# Reshaping a nanobody against dihydrofolate reductase

The target is dihydrofolate reductase from Chloroflexota: MKLSILVAMDEREGIGWRNRVPWYLPDDLKRFKQLTMGHHIIVGRKTFESIGRPLVGRRMIVLSRSQHAALAQEVVWADSLEKALTICRVAGENEVFIAGGAEVFRAALPLVQKLYVTRVLTVVEADTFFPPWEEREWQIVFRCYHPADEKHAYAFEFIDYIRQGL

The starting nanobody is: QVKLEESGGGLVQAGRSLRLSCAASEHLSSLYVMGWFRQAPGKERESVAVIVVLNDKASYADSVKGRFTISRDNAKKTLYLQMNSLKPEDTAVYYCAAGYSYFDDDWSWGQGTQVTVSS

In silico complex, binder last:
């Protein structure tokens, strides 16, 4: 089972402000949907709360130390990343996506084999950042530039990384 | 879901101005993104202007840049579209729409308001 991170970040690795994504990039959202459709997505509680509801066609696992009775029936709770990964393995999952927030990224980063990065070619005000990582420890296997246009206030790049092997 | 109600449409002469309003059923800070869309007869709905609520960063269709301005008033729970230098090509039904999060692809939509620009 492959564990992957999927994240959009600015040029200073900012990922959020006040529990919100600080841009609207519909073609990034389209790629996110295409990559994750039919797969498990692991998110922290705050990230799930900002989404507001389960994502259609994806199996969401929400990391939280406690469950809330008002949660949607379509999500699974886990009190640890390891429990969430076990759930995915038992279900026969072949690729699990970690989609945030910062604490979940930090816990997952040592374990993941692949990063799907959207690099937003700007600097925005941010209070939440991707955890420290050494880009040179990773090999770029895909890179695609997307210009700013009438639907996108910022240019961005899709950059896929795999962990460097020998 | 948020309920959205557009107003301010009508018949207007080319070169004139019009301001559309979109009243929301809840405080705009609870929304992530809002926008104006339009659909002319026989055409697909297109984005006109979109604003990210968190930082007021907006994007505009090339056909309206420099003429249209998206804005909001949090106290009135209202999104605006100021439309200046109107052209017959701007004739369409204009829709207000909003989403709660970046990942939300099931936005809430208003019923639309007709804008007709006469030459």
């Amino acid at each position: 089972m492959k564990l992957s991170i999927l994240v959009a970040m600015d040029e200073r690795e900012g990922i959020g402000w006040r529990n919100r994504v600080p841009w609207y990039l519909p073609d990034d959202l389209k790629r996110f949907k295409q990559l994750t459709m039919g797969h498990h997505i692991i998110v922290g509680r705050k990230t799930f709360e900002s989404i507001g509801r389960p994502l259609v066609g994806r199996r969401m696992i929400v990391l939280s130390r406690s469950q809330h009775a008002a949660l949607a029936q379509e999500v699974v709770w886990a009190d640890s990343l390891e429990k969430a990964l076990t759930i995915c393995r038992v279900a026969g999952e072949n690729e699990v996506f970690i989609a945030g927030g910062a604490e979940v990224f930090r816990a997952a980063l040592p374990l993941v084999q692949k990063l799907y990065v959207t690099r937003v070619l700007t600097v925005v005000e941010a209070d939440t950042f991707f955890p420290p990582w050494e880009e040179r420890e990773w090999q770029i296997v895909f890179r695609c530039y997307h210009p700013a246009d009438e639907k996108h206030a910022y240019a961005f790049e899709f950059i896929d990384y795999i962990r460097q092997g020998l | 879901q948020v309920k959205l109600e557009e107003s301010g449409g009508g018949l207007v002469q080319a070169g004139r101005s019009l301001r559309l309003s979109c009243a929301a059923s809840e405080h705009l800070s609870s929304l992530y993104v809002m926008g104006w869309f339009r659909q002319a007869p026989g055409k697909e709905r297109e984005s006109v202007a979109v604003i990210v609520v968190l930082n007021d960063k907006a994007s505009y269709a090339d056909s309206v840049k420099g003429r249209f301005t998206i804005s909001r008033d949090n106290a009135k729970k209202t999104l605006y579209l100021q439309m200046n230098s109107l052209k017959p090509e701007d004739t369409a039904v204009y829709y207000c729409a909003a989403g709660y999060s970046y990942f939300d692809d099931d936005w809430s939509w208003g019923q639309g308001t007709q804008v007709t620009v006469s030459s």

All structures and binding effects here are model predictions, and experiments might show something different. Residues are numbered sequentially along each chain, not by an antibody scheme.

The nanobody sits against the target loop running from W17 to Y24. Binder V33, V50, V52, Y102 and W107 gather around target Y24, while binder Y32 and N55 hydrogen-bond to the loop's backbone. CDR3 rests F103 against target L29, F32 and I51, and its aspartates pair with target K33 and R53. Binder K57, S59 and D62 meet another target loop, E150 to Y154.

## Trial 1: Y32→P, V33→S, L54→M

These replacements are predicted to weaken affinity greatly, so the starting design stays. In that design, binder Y32 touches target V21 and hydrogen-bonds to the W23 backbone, binder V33 meets target Y24, and binder L54 lies against target W17, R18 and P22.

The variant cannot be placed reliably. Proline removes the aromatic ring and constrains CDR1, and serine gives up nonpolar surface, but the blame cannot be divided among the three changes.

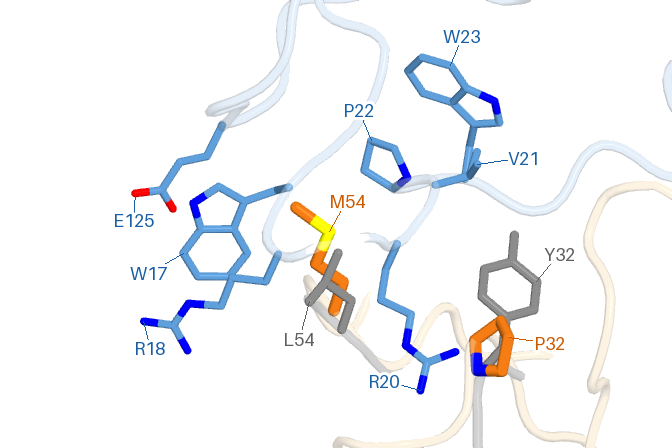
Binder L54→M and Y32→P near target W17, R18 and R20 to W23, with old side chains gray, new ones orange and target residues blue. The close-ups each come from a single predicted structure, whose polar contacts are dashed; only those that persist from model to model count as bonds in the text.

## Trial 2: L31→M, L54→F

Taken as a pair, these appear to disfavor binding in the model, and neither is kept. Binder M31 retains the hydrogen bond to target R20, as expected for a main-chain interaction. Binder F54 still touches target W17 and P22 but trades R18 for R20 and V21. The rigid ring may fit this loop less comfortably than leucine, although methionine could also contribute.

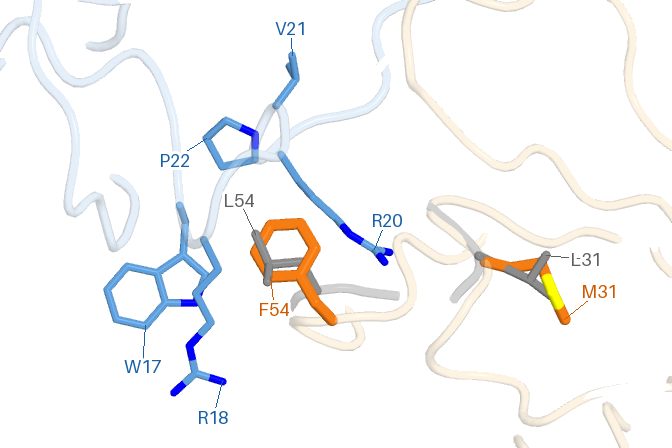
Binder L54→F and L31→M with target W17, R18, R20, V21 and P22.

## Trial 3: K57→Y, Y102→V

The modelled complex is about as tight as the starting one, which remains the best design so far. Binder Y57 touches target A153 and Y154, as lysine does. Binder V102 keeps only target V21, giving up contact with W23 to L25 and hydrogen bonds to D28 and the L25 backbone.

Meanwhile, binder Y32 gains packing against target W23 and Y24, and binder V52 against target P22. Either the tyrosine's contacts are worth less than they look, or the other changes compensate.

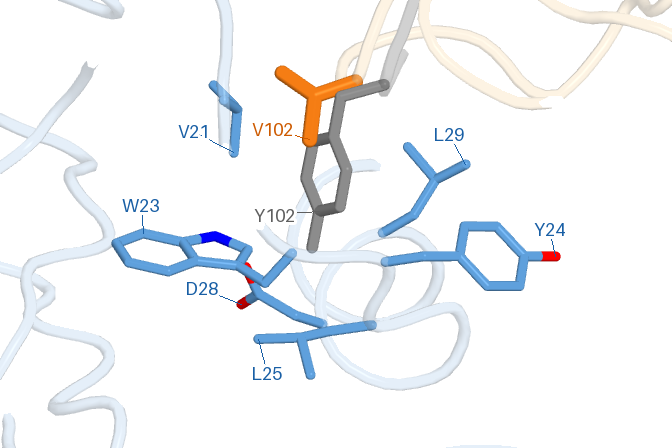
Binder Y102→V with target V21, W23, Y24, L25, D28 and L29.

## Trial 4: V50→R, Y102→F

Computed against the starting design, the outcome is negative for binding, and both are dropped. Binder R50 still touches target Y24, while binder F102 keeps only target V21. Valine at 102 loses the same contacts in trial 3 without a net penalty, so suspicion falls on arginine, which brings bulk and charge into a largely nonpolar cluster.

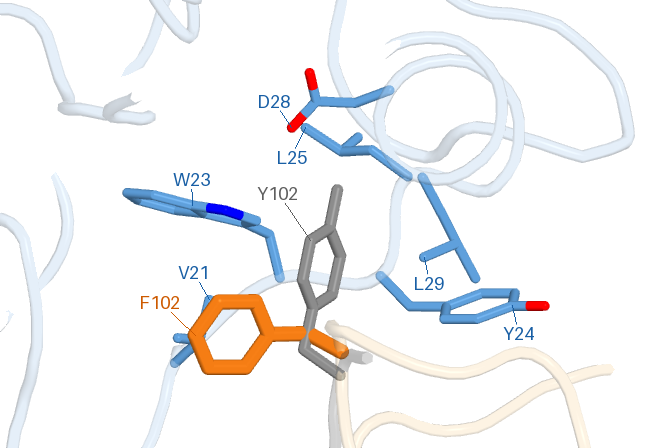
Binder Y102→F beside target V21, W23 to L25, D28 and L29.

## Trial 5: V50→A, N55→D, Y102→F

Predicted affinity falls sharply with this set, leaving the starting design in place. There is no trustworthy arrangement from which to read new contacts. Alanine at binder 50 may be too short to cover target Y24. Aspartate at binder 55 lacks the amide that can donate a hydrogen bond to the target P22 backbone, and phenylalanine at binder 102 has no hydroxyl for target D28. Any of these could contribute.

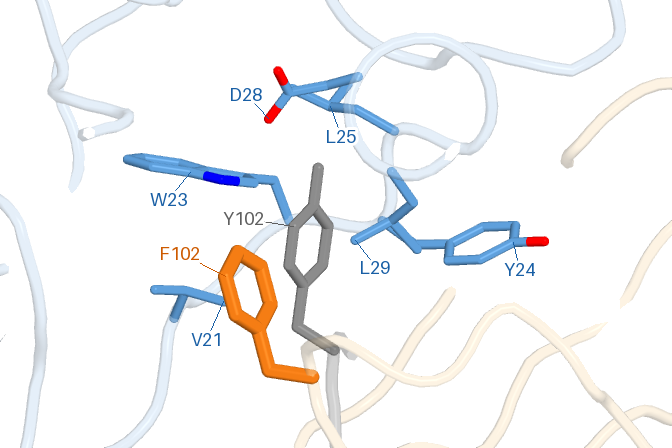
The site of binder Y102→F, with target V21, W23 to L25, D28 and L29.

## Trial 6: Y100→W, D106→E

Together these appear to favor binding in the model, and both are carried forward. Binder 100 only grazes target S50 with either ring, and binder E106 preserves the packing and salt bridge with target R53.

Elsewhere, binder Y32 gains packing against target W23 and Y24, binder F103 reaches target T47, and binder Y102 leaves target Y24. CDR3 may settle differently, but the replaced residues' own contacts do not explain the gain.

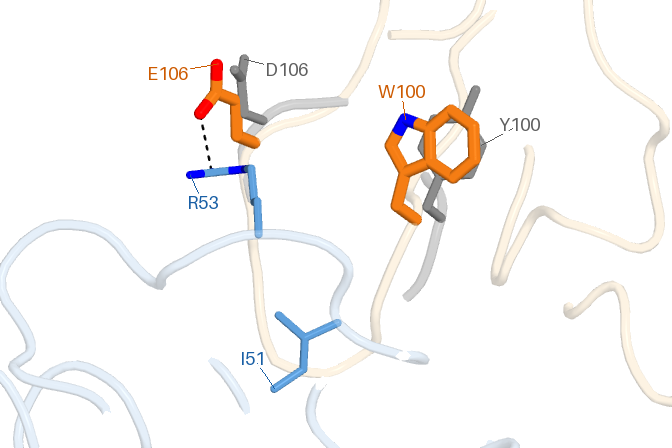
Binder D106→E and Y100→W with target I51 and R53.

## Trial 7: L54→V, F103→L

The complex is predicted to be tighter than with the trial 6 design, making this the best design so far. Binder V54 holds target W17 and P22 and adds R20. Binder L103 keeps target F32, I51 and L55 but releases T47, and binder L31 loses its backbone hydrogen bond to target R20.

Both side chains shrink while staying hydrophobic, so an easier fit at one site or both is plausible. That agrees with the poorer showing of the design with bulky F54 in trial 2.

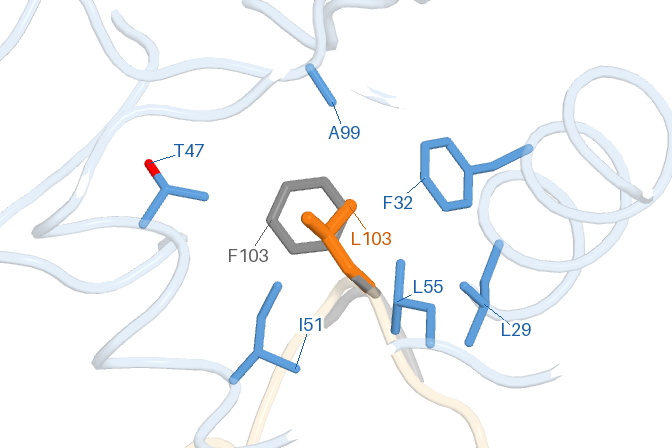
Binder F103→L among target L29, F32, T47, I51 and L55.

## Trial 8: Y32→L, V52→R, K57→R

Against the best design so far, the computed outcome is strongly negative, and nothing is kept. Before the change, binder Y32 and V52 together cover target V21 to Y24, and binder K57 lies against target A153 and Y154.

The variant finds no dependable placement. Lysine to arginine is conservative, so the likelier causes are the loss of the ring at 32 and the crowding of a long, charged side chain into position 52.

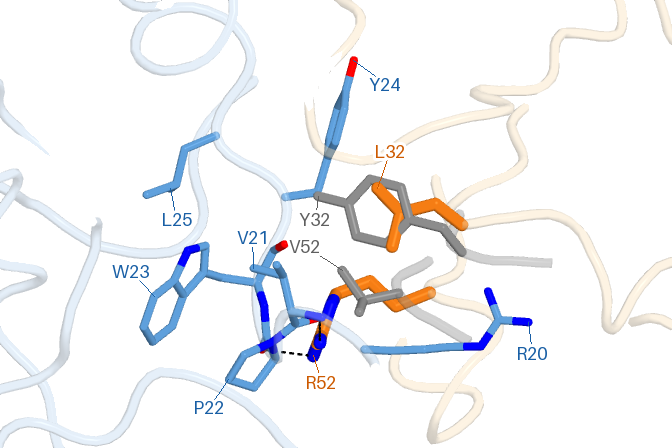
Binder V52→R and Y32→L along target R20 to L25.

## Trial 9: K57→V, W107→F

This pair leaves predicted affinity about where it is, and is not adopted. Binder V57 keeps target Y154 but loses A153, while binder F107 meets target Y24 as tryptophan does. Neither the lysine's charge nor the larger ring seems essential, unless their effects cancel.

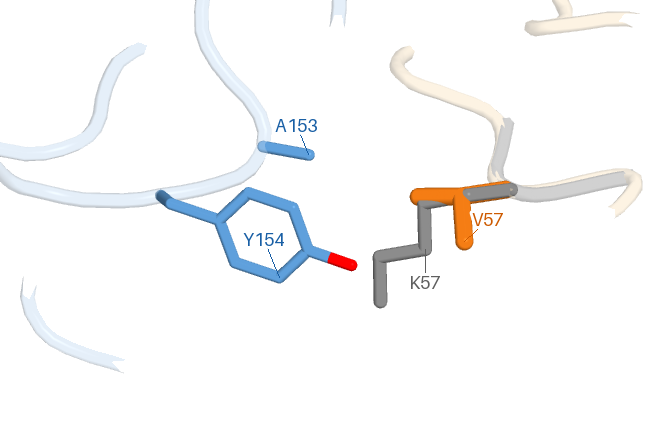
Binder K57→V with target A153 and Y154.

## Trial 10: K57→V, G99→L, S101→A

As a group, these appear to favor modelled binding, and all three are carried forward. Binder G99 has no lasting target contact, whereas L99 reaches target Y24. Binder A101 stays against target I51, and binder V57 again keeps only target Y154. Target L29 gains binder Y102 and loses binder D105, while binder D104 leaves target L55.

Since K57→V belongs to a neutral pair in trial 9, the new hydrophobic contact at 99 is an attractive explanation. Alanine may also suit the nonpolar target I51, and the two effects cannot be separated.

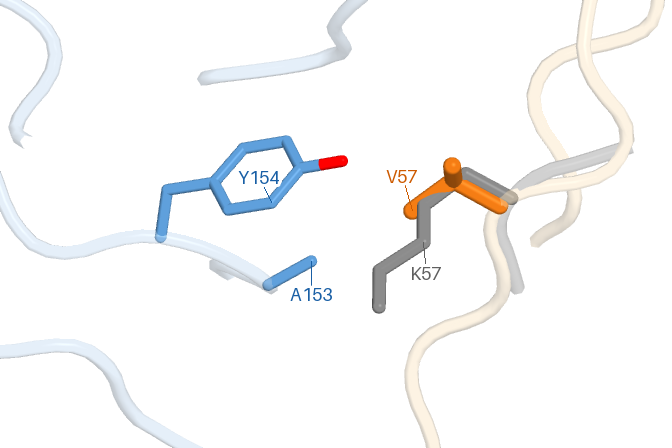
Binder K57→V beside target A153 and Y154.

## Trial 11: Y32→K, V52→L

The complex is expected to be much looser than with the trial 10 design, which stays. Binder 32 abandons target V21, W23 and Y24. As lysine it hydrogen-bonds to the target S50 backbone and lies against target R20, a like charge. Binder L52 keeps target P22 and W23 but loses Y24.

Binder V54 also leaves target P22, and binder A101 leaves target I51. A weaker hold on the loop, plus charge repulsion, probably outweighs new contacts such as binder W100 against target R53.

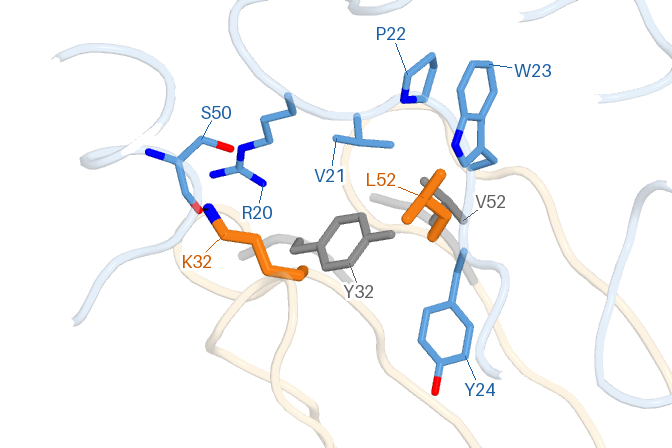
Binder V52→L and Y32→K with target R20 to Y24 and S50.

## Trial 12: S59→R, L103→I

The computed comparison with the best design so far is heavily negative, so both are discarded. Binder 59 moves its hydrogen bond from the backbone of target A153 to that of E150 and spreads along target E150 to H152, while binder V57 loses target Y154.

Binder I103 touches the same target residues as leucine: F32, I51 and L55. The contact changes point toward arginine displacing this edge of the interface, though isoleucine's different branching could matter too.

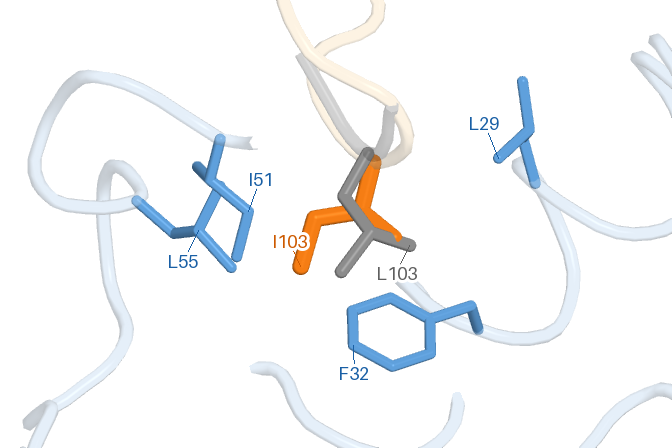
Binder L103→I with target L29, F32, I51 and L55.

## Trial 13: W100→G, W107→F

Predicted affinity is essentially unchanged, and the trial 10 design stays. Binder W100 only brushes target R20, and glycine makes no persistent contact. Binder 107 goes from packing against target Y24 to skimming it, and binder E106 loses its salt bridge to target R53. Both tryptophans, and that bridge, seem dispensable in this setting.

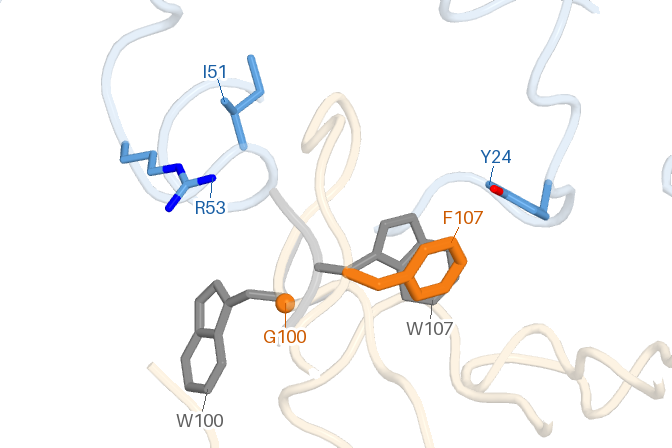
Binder W107→F and W100→G with target Y24, I51 and R53.

## Trial 14: V33→L, V54→F, A101→M

Taken together, these appear to disfavor binding severely in the model, and none is kept. The small originals fit against the target at Y24 (binder V33), at W17, R20 and P22 (binder V54), and at I51 (binder A101). All three grow, so crowding is a reasonable guess, but the variant's placement is too uncertain to confirm it.

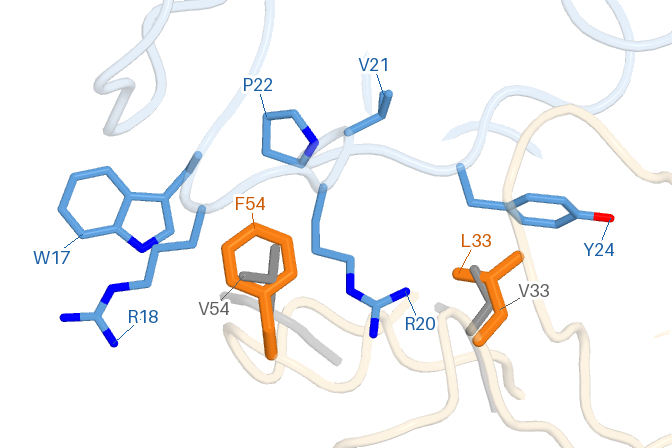
Binder V54→F and V33→L near target W17, R18, R20 to P22 and Y24.

## Trial 15: V50→E, V57→W

The predicted complex is far looser than with the best design so far, and both are dropped. Binder E50 leaves target Y24 for a salt bridge with target K151, and binder W57 moves from target Y154 to K151, H152 and A153.

Binder V52 loses target P22 and W23, and binder V54 loses target W17. The nanobody seems to shift toward the target's K151 loop, and the new salt bridge apparently cannot repay the lost packing.

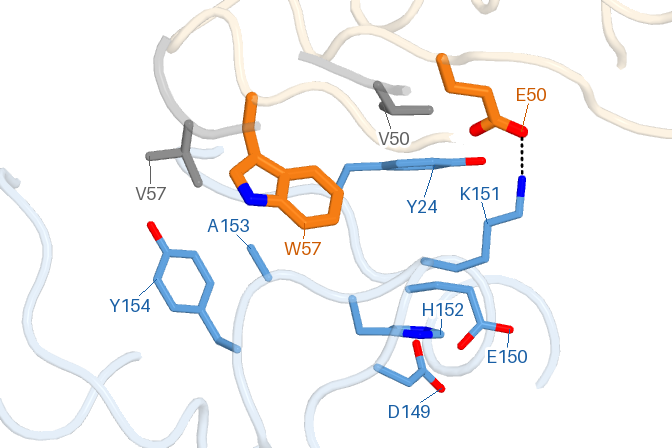
Binder V57→W and V50→E with target Y24 and D149 to Y154.

## What this target wants from a binder

The best design overall comes from trial 10: QVKLEESGGGLVQAGRSLRLSCAASEHLSSLYVMGWFRQAPGKERESVAVIVVVNDVASYADSVKGRFTISRDNAKKTLYLQMNSLKPEDTAVYYCAALWAYLDDEWSWGQGTQVTVSS

It carries L54→V, K57→V, G99→L, Y100→W, S101→A, F103→L and D106→E. It is predicted to bind far better than the start, with a confidently modelled interface.

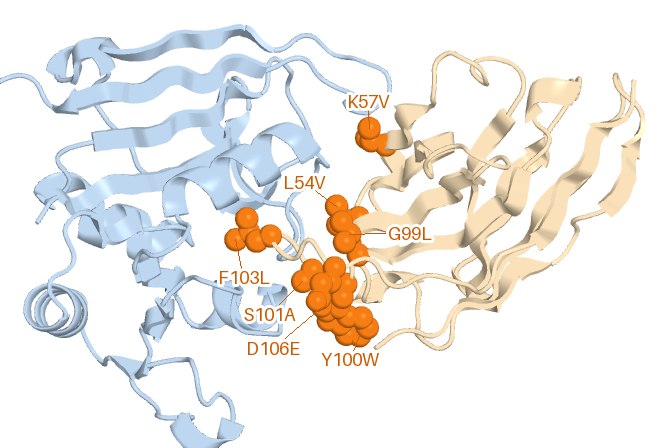
The final complex, with the target pale blue, the binder pale orange and side chains that differ from the start as orange spheres.

The predictions favor a close, largely nonpolar fit around target V21 to Y24. On the binder that means tyrosine at 32, compact valines at 33, 50, 52 and 54, leucine at 99, and N55 bonding to the target backbone. They also favor binder A101 and L103 on the hydrophobic patch of target F32, I51 and L55, and a small serine at binder 59. Acidic binder residues 104 to 106 face target K33 and R53, though no trial removes their charges. Binder positions 57, 100, 102 and 107 look more forgiving.

Because replacements always come in groups, these preferences are inferences. The predictions argue against losing the binder's ring at 32, putting charge at 50 or 52, and adding bulk at 54 or 59, especially when new contacts at the edge cost packing on the target's central loop.